# Fitting a minibinder to a Penicillium CinA domain

How does a small protein hold on to a surface where greasy side chains lie among charged and polar ones? Covering exposed carbon pays, but any polar group covered along the way loses its water and needs a new partner. That is the problem at this site on a CinA C-terminal domain-containing protein from Penicillium, where helices, strands and loops come together. Every structure and outcome here is computed, and none has been measured in an assay.

The target sequence: MTPVINYTPRSTESAYQIACEVIHLLKESGETLAVSESLTGGGLMSTITSVEGCSSVFRGGVVSYATPIKQHLLQVDGDLIAEHGVIHADVAAQMAIGARAITTQHDMTLTSWGIGTTGVAGPDPQDGKPVGMVFIGIASSRGGKRFGPFHFPGSRERVREATIVEALYLLRQEVVKAR

The starting minibinder, 73 residues long: MRRRRAKARLLEIHKMRNKFMVIIELDGRKFPKRVKSNDDSDKLNAVVKLNVDGKIYIIEFEGDKIRAEVEEE

Backbone model:
């Protein structure tokens, strides 16, 4: 019997609607954003870039799909991954921190915010973790915050979509709190 | 092989479990780095090497201070 953790959507807002508000808030404060994705495969960044005027805020990111990309580009702890796998709260937080650093190049100011997404989209479990188990990291100059585990129901596509919505929701929450 | 002092800044330091995650600036470029401390203190004390475009940076952390040298071809 699979334990059922009732997932209730936090909001009726679409990912696009939340992204619009996040971009607006960050524009107002002169802040910037970077993203590192795994299970969401670029969908989070695609949603962000669909917002007109995002280029003054969104600097870019990486789809760190393979473990070596997380380890060597984003500097996620290799011992952590060896011990716990990539589906882990600290991995998501470190991905978010890494995204801020790698998008800050040359004489650019340090990227203000980072997002990291890692989890099991399915259809098969991964590293002993069930389909729909997701962690999200949100990083700022104060460090990386860890969110999860989330247990999103449904297909691979539904898990990815829910992760994108939740990541944007959490980012908005953190941006509002830091103002 | 020549060594010169490199411009280095420690921009952020975050203690994680048994290591540190840092964001460092070396000669105007910024990098994330995972660093294990040389001792058991709560301060980061370490020497690490980082290859940047074929140049080897030797980076010393002493608490919240950073110093670097670069070996050039």
């Amino acid at each position: 019997m699979t334990p059922v953790i009732n997932y209730t959507p936090r909001s009726t807002e679409s990912a696009y609607q939340i992204a619009c508000e996040v971009i607006h808030l960050l524009k107002e404060s002169g802040e910037t954003l970077a993203v590192s994705e795994s299970l969401t495969g670029g969908g989070l960044m695609s949603t962000i870039t669909s917002v007109e005027g995002c280029s003054s805020v969104f600097r870019g990111g990486v789809v760190s799909y393979a473990t070596p990309i997380k380890q060597h580009l984003l500097q996620v702890d290799g011992d952590l991954i060896a011990e716990h796998g990539v589906i882990h709260a600290d991995v998501a937080a470190q991905m978010a921190i890494g995204a801020r650093a790698i998008t800050t190049q040359h004489d650019m100011t340090l990227t203000s915010w980072g997002i990291g997404t890692t989890g099991v989209a399915g259809p098969d479990p991964q590293d002993g973790k069930p389909v729909g188990m997701v962690f999200i990291g949100i990083a700022s100059s104060r460090g990386g915050k860890r969110f999860g585990p989330f247990h999103f129901p449904g297909s691979r596509e539904r898990v990815r979509e829910a992760t994108i919505v939740e990541a944007l929701y959490l980012l908005r929450q953190e941006v509002v709190k830091a103002r | 092989m020549r060594r010169r002092r490199a411009k280095a800044r420690l921009l952020e330091i975050h203690k994680m479990r048994n290591k540190f995650m840092v964001i460092i600036e070396l000669d105007g470029r910024k990098f994330p780095k995972r660093v294990k401390s040389n001792d058991d203190s709560d301060k980061l004390n370490a020497v690490v090497k980082l290859n940047v475009d074929g140049k080897i940076y030797i980076i010393e952390f002493e608490g919240d201070k950073i110093r670097a040298e670069v070996e050039e071809e």

The starting design has no reliably predicted position on the target. Each candidate mutates the best binder so far, called the template, and is compared with it.

1. M16N replaces a greasy methionine in a binder loop with a small, polar asparagine. With the pose uncertain, M16 has no known partners. Is this candidate predicted to be the better binder? No, it is predicted to be comparable, and the template stays. The pose is still unresolved, so we learn little about what this position prefers.

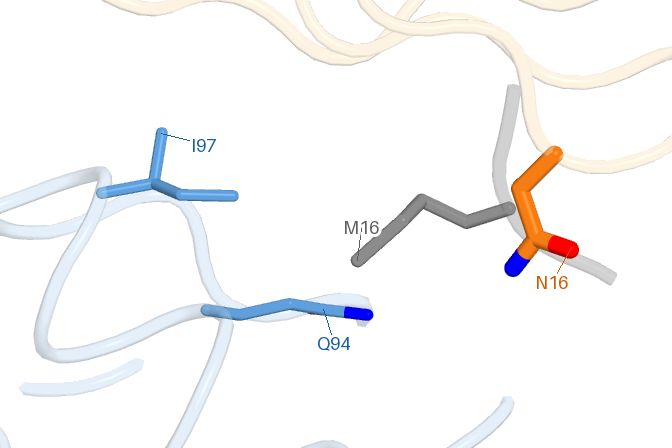
M16N near target Q94 and I97, with the old side chain in gray, the new one in orange and target residues in blue. Each close-up shows one of several predicted models, with close polar atoms joined by dashes; some don't hold up in repeat predictions, and the text doesn't count them.

2. E12G strips the side chain from a glutamate on the binder's second strand, also without assignable contacts. Is the candidate expected to bind less well than the template? Yes, less well, and it is dropped. No dependable pose emerges. Glycine removes a charge and tends to destabilize strands, and either could matter.

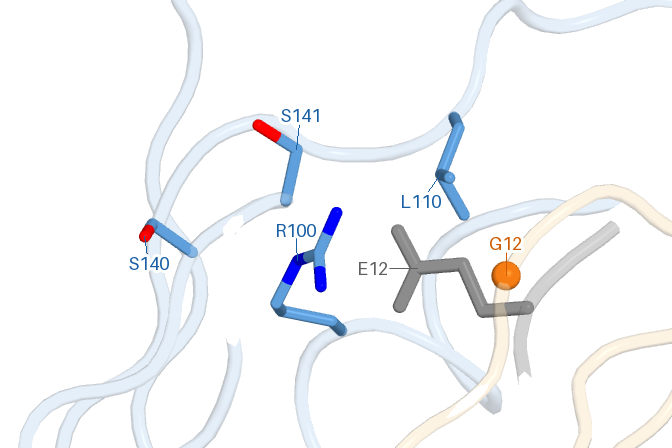
E12G beside target R100, L110, S140 and S141.

3. E12R reverses that charge, while G28L puts leucine in place of a binder loop glycine. Neither original residue has a known partner. Does the pair gain or lose predicted affinity? It loses affinity and is set aside. The binder remains unplaced, so contacts cannot explain the loss or divide it between the mutations.

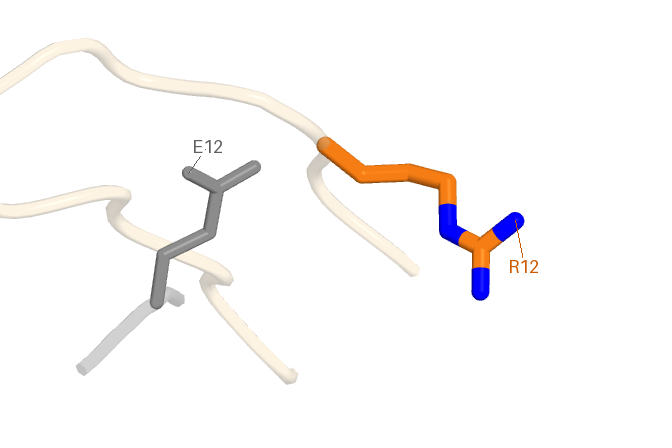
E12R, with the old binder laid onto the new pose and no target residue close enough to draw.

4. R17K swaps one positive side chain for another in a binder loop, where the arginine's contacts are unknown. Does it leave the target more firmly bound in the model? No, about as firmly, and the template stands. K17 finds no lasting partner on the target, which fits a conservative swap making little difference.

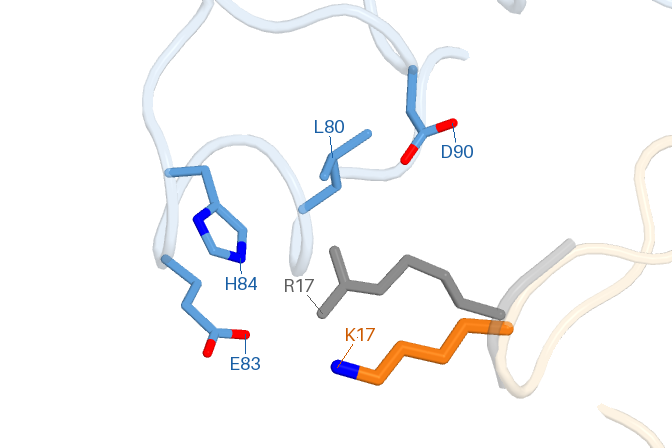
R17K near target L80, E83, H84 and D90.

5. E12P puts proline into the second strand, and N18Y puts an aromatic ring into a loop. Neither old residue can be placed against the target. Is this predicted to be the better binder? No, it is predicted to be worse and is discarded. The pose stays uncertain. Proline lacks the backbone NH that strands use for pairing, a plausible cost, though the tyrosine could also be responsible.

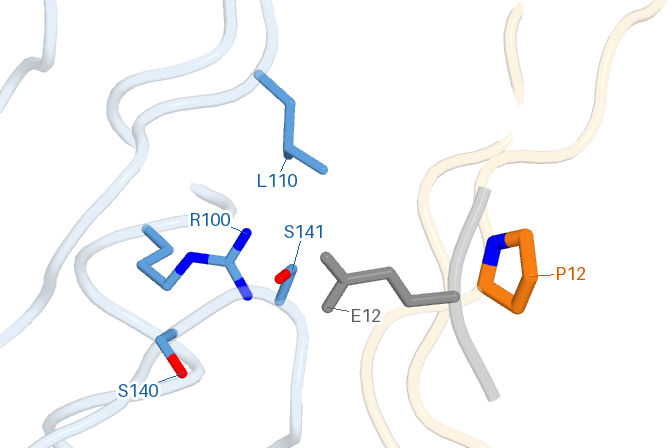
E12P beside target R100, L110, S140 and S141.

6. G28A adds just a methyl group to the loop glycine, which still has no defined contacts. Should we expect weaker binding than the template's? Yes, weaker binding is predicted, so G28 stays. There is no trustworthy interface to inspect. Both replacements of G28 have come with losses, perhaps because the loop needs a backbone shape that glycine adopts most easily.

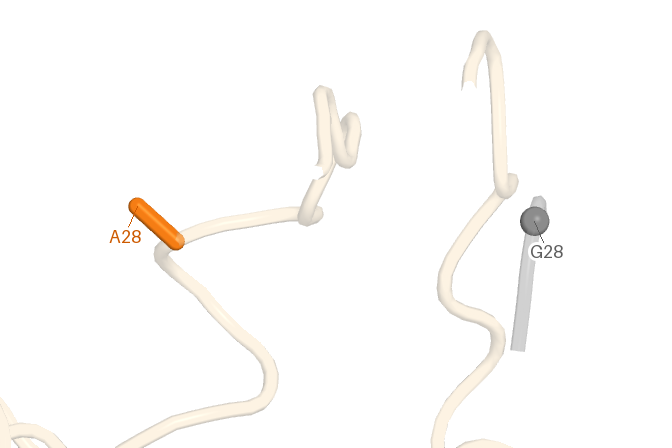
G28A, with the old binder laid onto the new pose and no target residue near enough to show.

7. E12L makes the strand glutamate hydrophobic, and R29N shortens and neutralizes an arginine on the binder's fourth strand. Both start without known partners. Does predicted affinity rise or fall? It falls, and the template is unchanged. Again there is no settled pose. Every candidate lacking E12 has fared worse, suggesting that glutamate is useful here, although only E12G tests it alone.

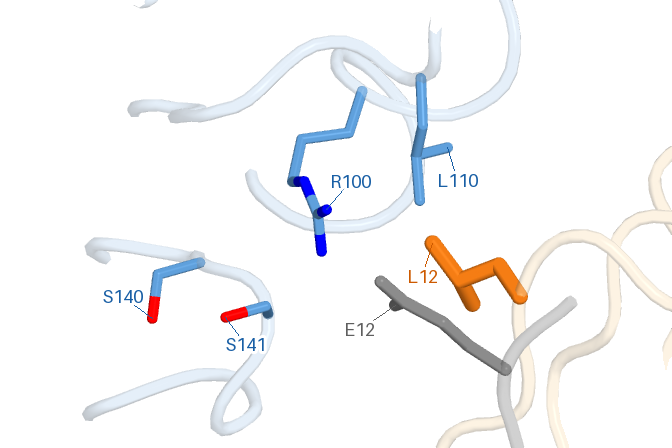
E12L beside target R100, L110, S140 and S141.

8. R34N trades another fourth-strand arginine, likewise without assignable contacts, for asparagine. Is the target held more firmly in the prediction? Yes, more firmly, and this becomes the template. The binder now has a defined pose, in which N34 makes hydrogen bonds with target Q75 that involve the backbone of each residue. A short amide can both donate and accept hydrogen bonds close to the main chain, which probably helps fix the strand against this target loop.

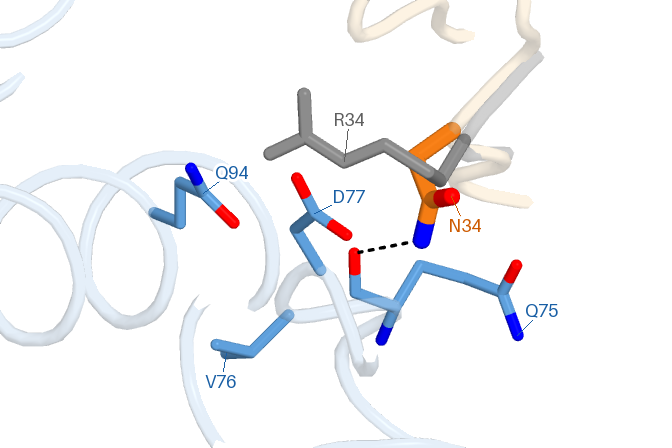
R34N with target Q75, V76, D77 and Q94.

9. K30Y changes a lysine on the same strand that rests against target T104 and hydrogen-bonds to the backbone of H106. Is tyrosine predicted to make the better binder? Yes, and it is carried forward. Y30 keeps the T104 contact but gives up the hydrogen bond. Elsewhere, binder I23 reaches target I97, while binder L11 leaves target L110 and N34 loses its bond to the Q75 backbone. A rigid ring may cover T104 better than a flexible lysine, though the mixed contact changes leave the reason open.

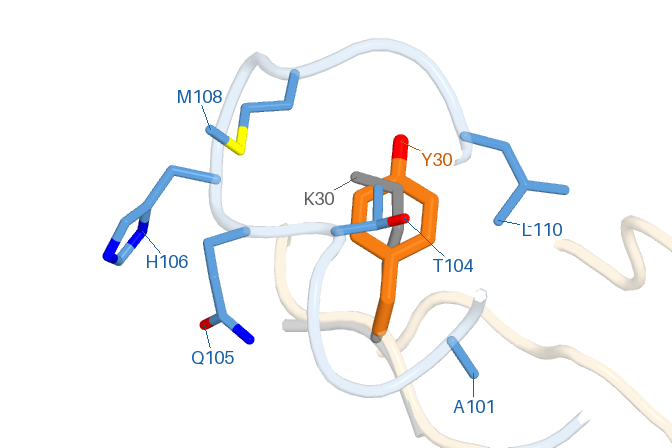
K30Y among target A101, T104, Q105, H106, M108 and L110.

10. P32A replaces a fourth-strand proline that nestles against target L74, Q75, G98, A101 and I102. Is the alanine version expected to bind less well? No, it is predicted to bind better and becomes the template. A32 touches only Q75, and binder I23 slips off target A101. However, N34 regains its bond to the Q75 backbone and adds one to target Q94. A smaller residue with a normal backbone NH may let the strand settle where its neighbors bond better.

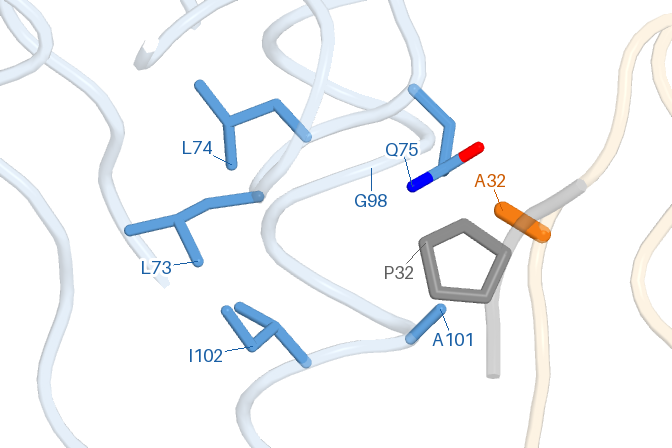
P32A with target L73, L74, Q75, G98, A101 and I102.

11. Y30E substitutes glutamate for the tyrosine lying against target T104. Does this gain or lose computed affinity? It loses a great deal, so Y30 stays. The binder no longer has a dependable pose at all. Tyrosine and lysine both offer more nonpolar surface than glutamate, and this patch may tolerate a negative charge poorly.

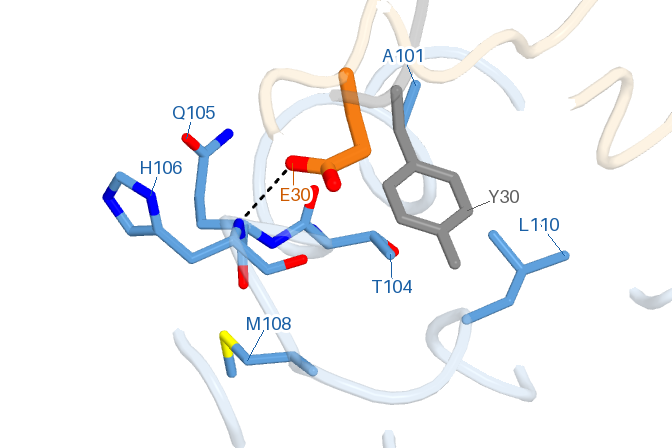
Y30E among target A101, T104, Q105, H106, M108 and L110.

12. L11Y enlarges a second-strand leucine that is back in contact with target L110, and A32L enlarges the alanine beside target Q75. Is the target bound more firmly in the model? No, far less firmly, and neither mutation is kept. Y11 only grazes L110, while L32 reaches L74, Q75, G98 and A101, much as proline did. Binder R17 gains a hydrogen bond to target H84, I23 shifts from target I97 to A101, and N34 gains a backbone bond to Q75 but loses target D77 and Q94. Bulk at position 32 may displace the strand, although L11Y could account for some or all of the loss.

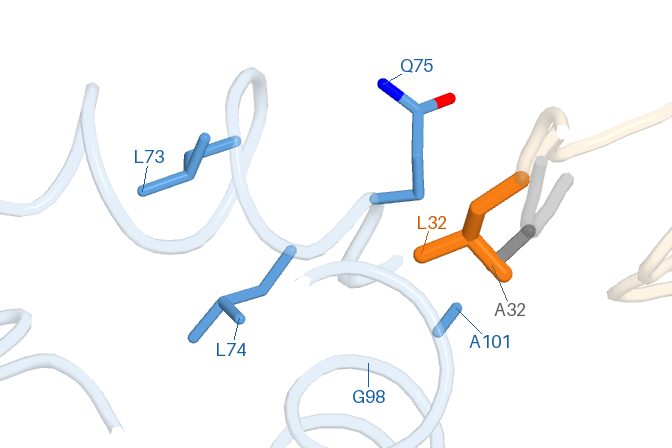
A32L with target L73, L74, Q75, G98 and A101.

13. H14Y changes a second-strand histidine touching target I97 and G143, and M16F changes the loop methionine that now lies against target Q94. Is the pair predicted to bind better? Yes, and both enter the template. Y14 keeps the histidine's contacts, extends to G144, and hydrogen-bonds to R100 and the backbone of S140. F16 spreads across target D90, A93, Q94, I97 and R146. Flat rings plausibly suit the surface left open by small alanine and glycine residues, with the tyrosine hydroxyl serving the polar rim. Their separate contributions are unknown.

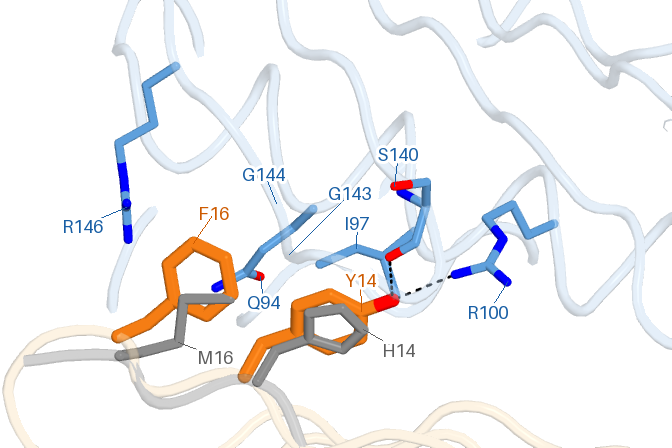
H14Y and M16F with target Q94, I97, R100, S140, G143, G144 and R146.

14. D27E lengthens an acidic binder loop residue that makes no persistent contact with the target. Is binding expected to weaken? No, it is predicted to be about the same, and the template keeps D27. E27 also stays clear of the target, so an extra methylene presumably has little to act on.

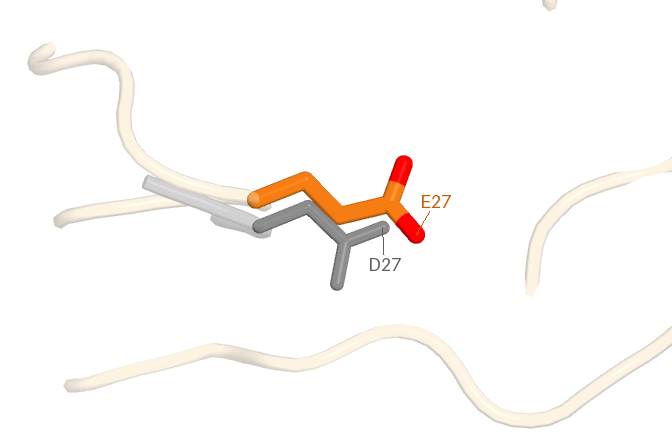
D27E, with no target residue close enough to draw.

15. M21A trims a methionine on the binder's third strand that lies across target Q75, Q94 and I97. Does the candidate gain or lose predicted affinity? It loses heavily, and M21 is retained. Alanine just brushes I97. Binder L11 also loses target L110, and Y14 loses its hydrogen bonds to R100 and S140. Methionine appears to fill a central space and thereby keep other parts of the interface in position.

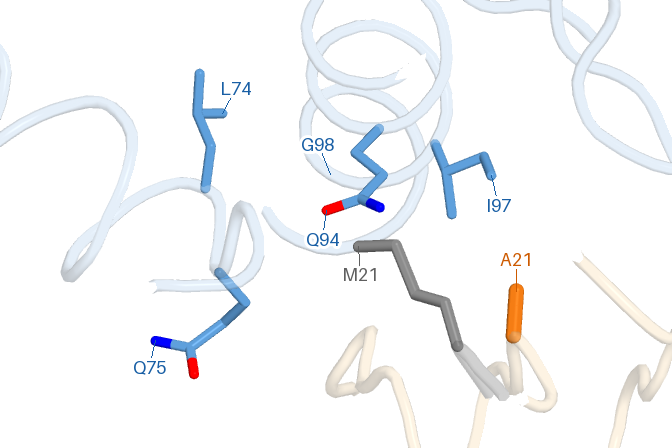
M21A with target L74, Q75, Q94, I97 and G98.

16. R17E reverses the charge of the loop arginine, now hydrogen-bonded to target H84, and R29Q neutralizes the strand arginine resting on target H106. Does the model hold the target more firmly? Yes, more firmly, and both are carried forward. Neither new residue keeps a regular target contact, so local interactions do not explain the gain. Elsewhere, binder E12 settles against target R100, I23 regains A101, and Y30 hydrogen-bonds to the backbone of M108. Shedding positive charge may let the binder sit better, but neither mutation can be credited alone.

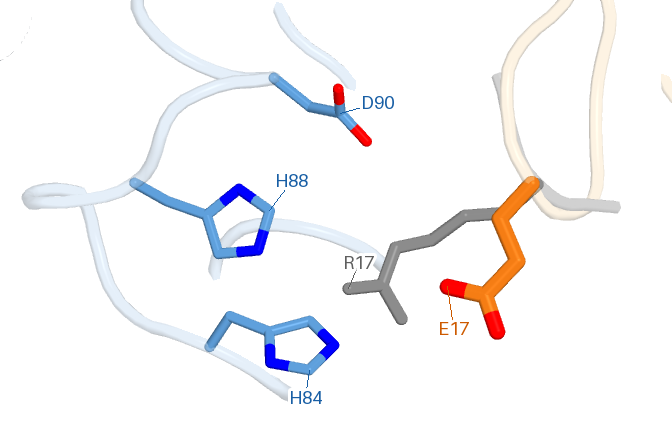
R17E near target H84, H88 and D90.

17. Y14H restores histidine where tyrosine covers target I97, G143 and G144 and bonds to R100 and S140. With it, I23F enlarges a third-strand isoleucine touching target I97, A101 and L110. Is this predicted to be the better binder? No, it is predicted to be worse, and the template stands. H14 retains only I97 and G143, and F23 exchanges I97 for R100. Binder E12 loses its packing against R100 and L110, and Y30 its bond to M108. The missing hydroxyl and the bulkier ring are both plausible causes.

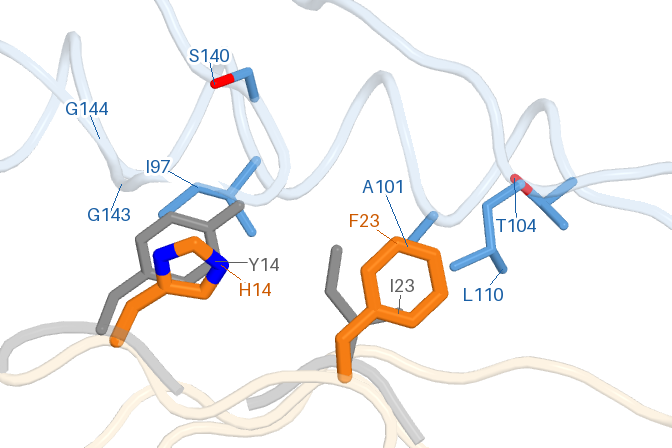
Y14H and I23F with target I97, A101, T104, L110, S140, G143 and G144.

The best design overall is candidate 16, carrying H14Y, M16F, R17E, R29Q, K30Y, P32A and R34N. It is predicted to bind far better than the starting design, with a confidently modelled interface.

Its sequence: MRRRRAKARLLEIYKFENKFMVIIELDGQYFAKNVKSNDDSDKLNAVVKLNVDGKIYIIEFEGDKIRAEVEEE

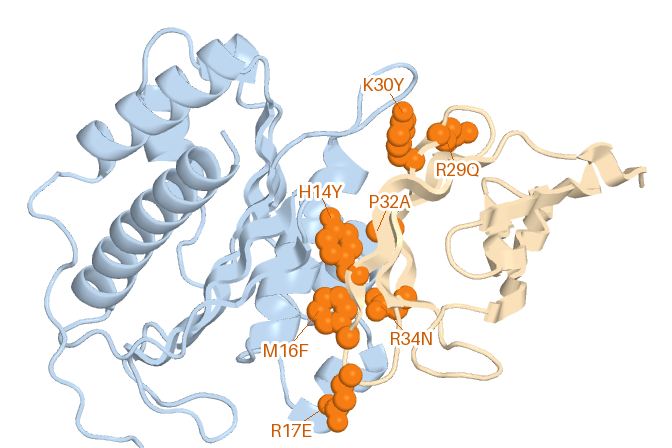
The final complex, with the target in pale blue, the binder in pale orange and side chains that differ from the start as orange spheres.

What does this target want from a binder? The predictions favor nonpolar cover over the target helix carrying Q94, I97 and A101. Binder M21 has the clearest support, as a long hydrophobic side chain at the center. Aromatic Y14 and F16, favored as a pair, extend that cover, while I23 and L11 meet target L110. Position 30 does best with tyrosine, which lies against target T104 and bonds to the M108 backbone.

Along the target loop at Q75, the predictions favor a small alanine at binder position 32 and a short, hydrogen-bonding asparagine at 34. Complementary charges line the rim: binder E12 forms a salt bridge with target R100, and binder K19, never varied, forms them with target D77 and D79.

The models argue against shrinking M21, putting glutamate at 30, restoring proline at 32, or replacing E12 or G28. Larger residues at 11, 23 and 32 also call for caution, though each was tried only alongside another mutation. On this surface, a residue that touches less can be the better choice when its neighbors fit better as a result.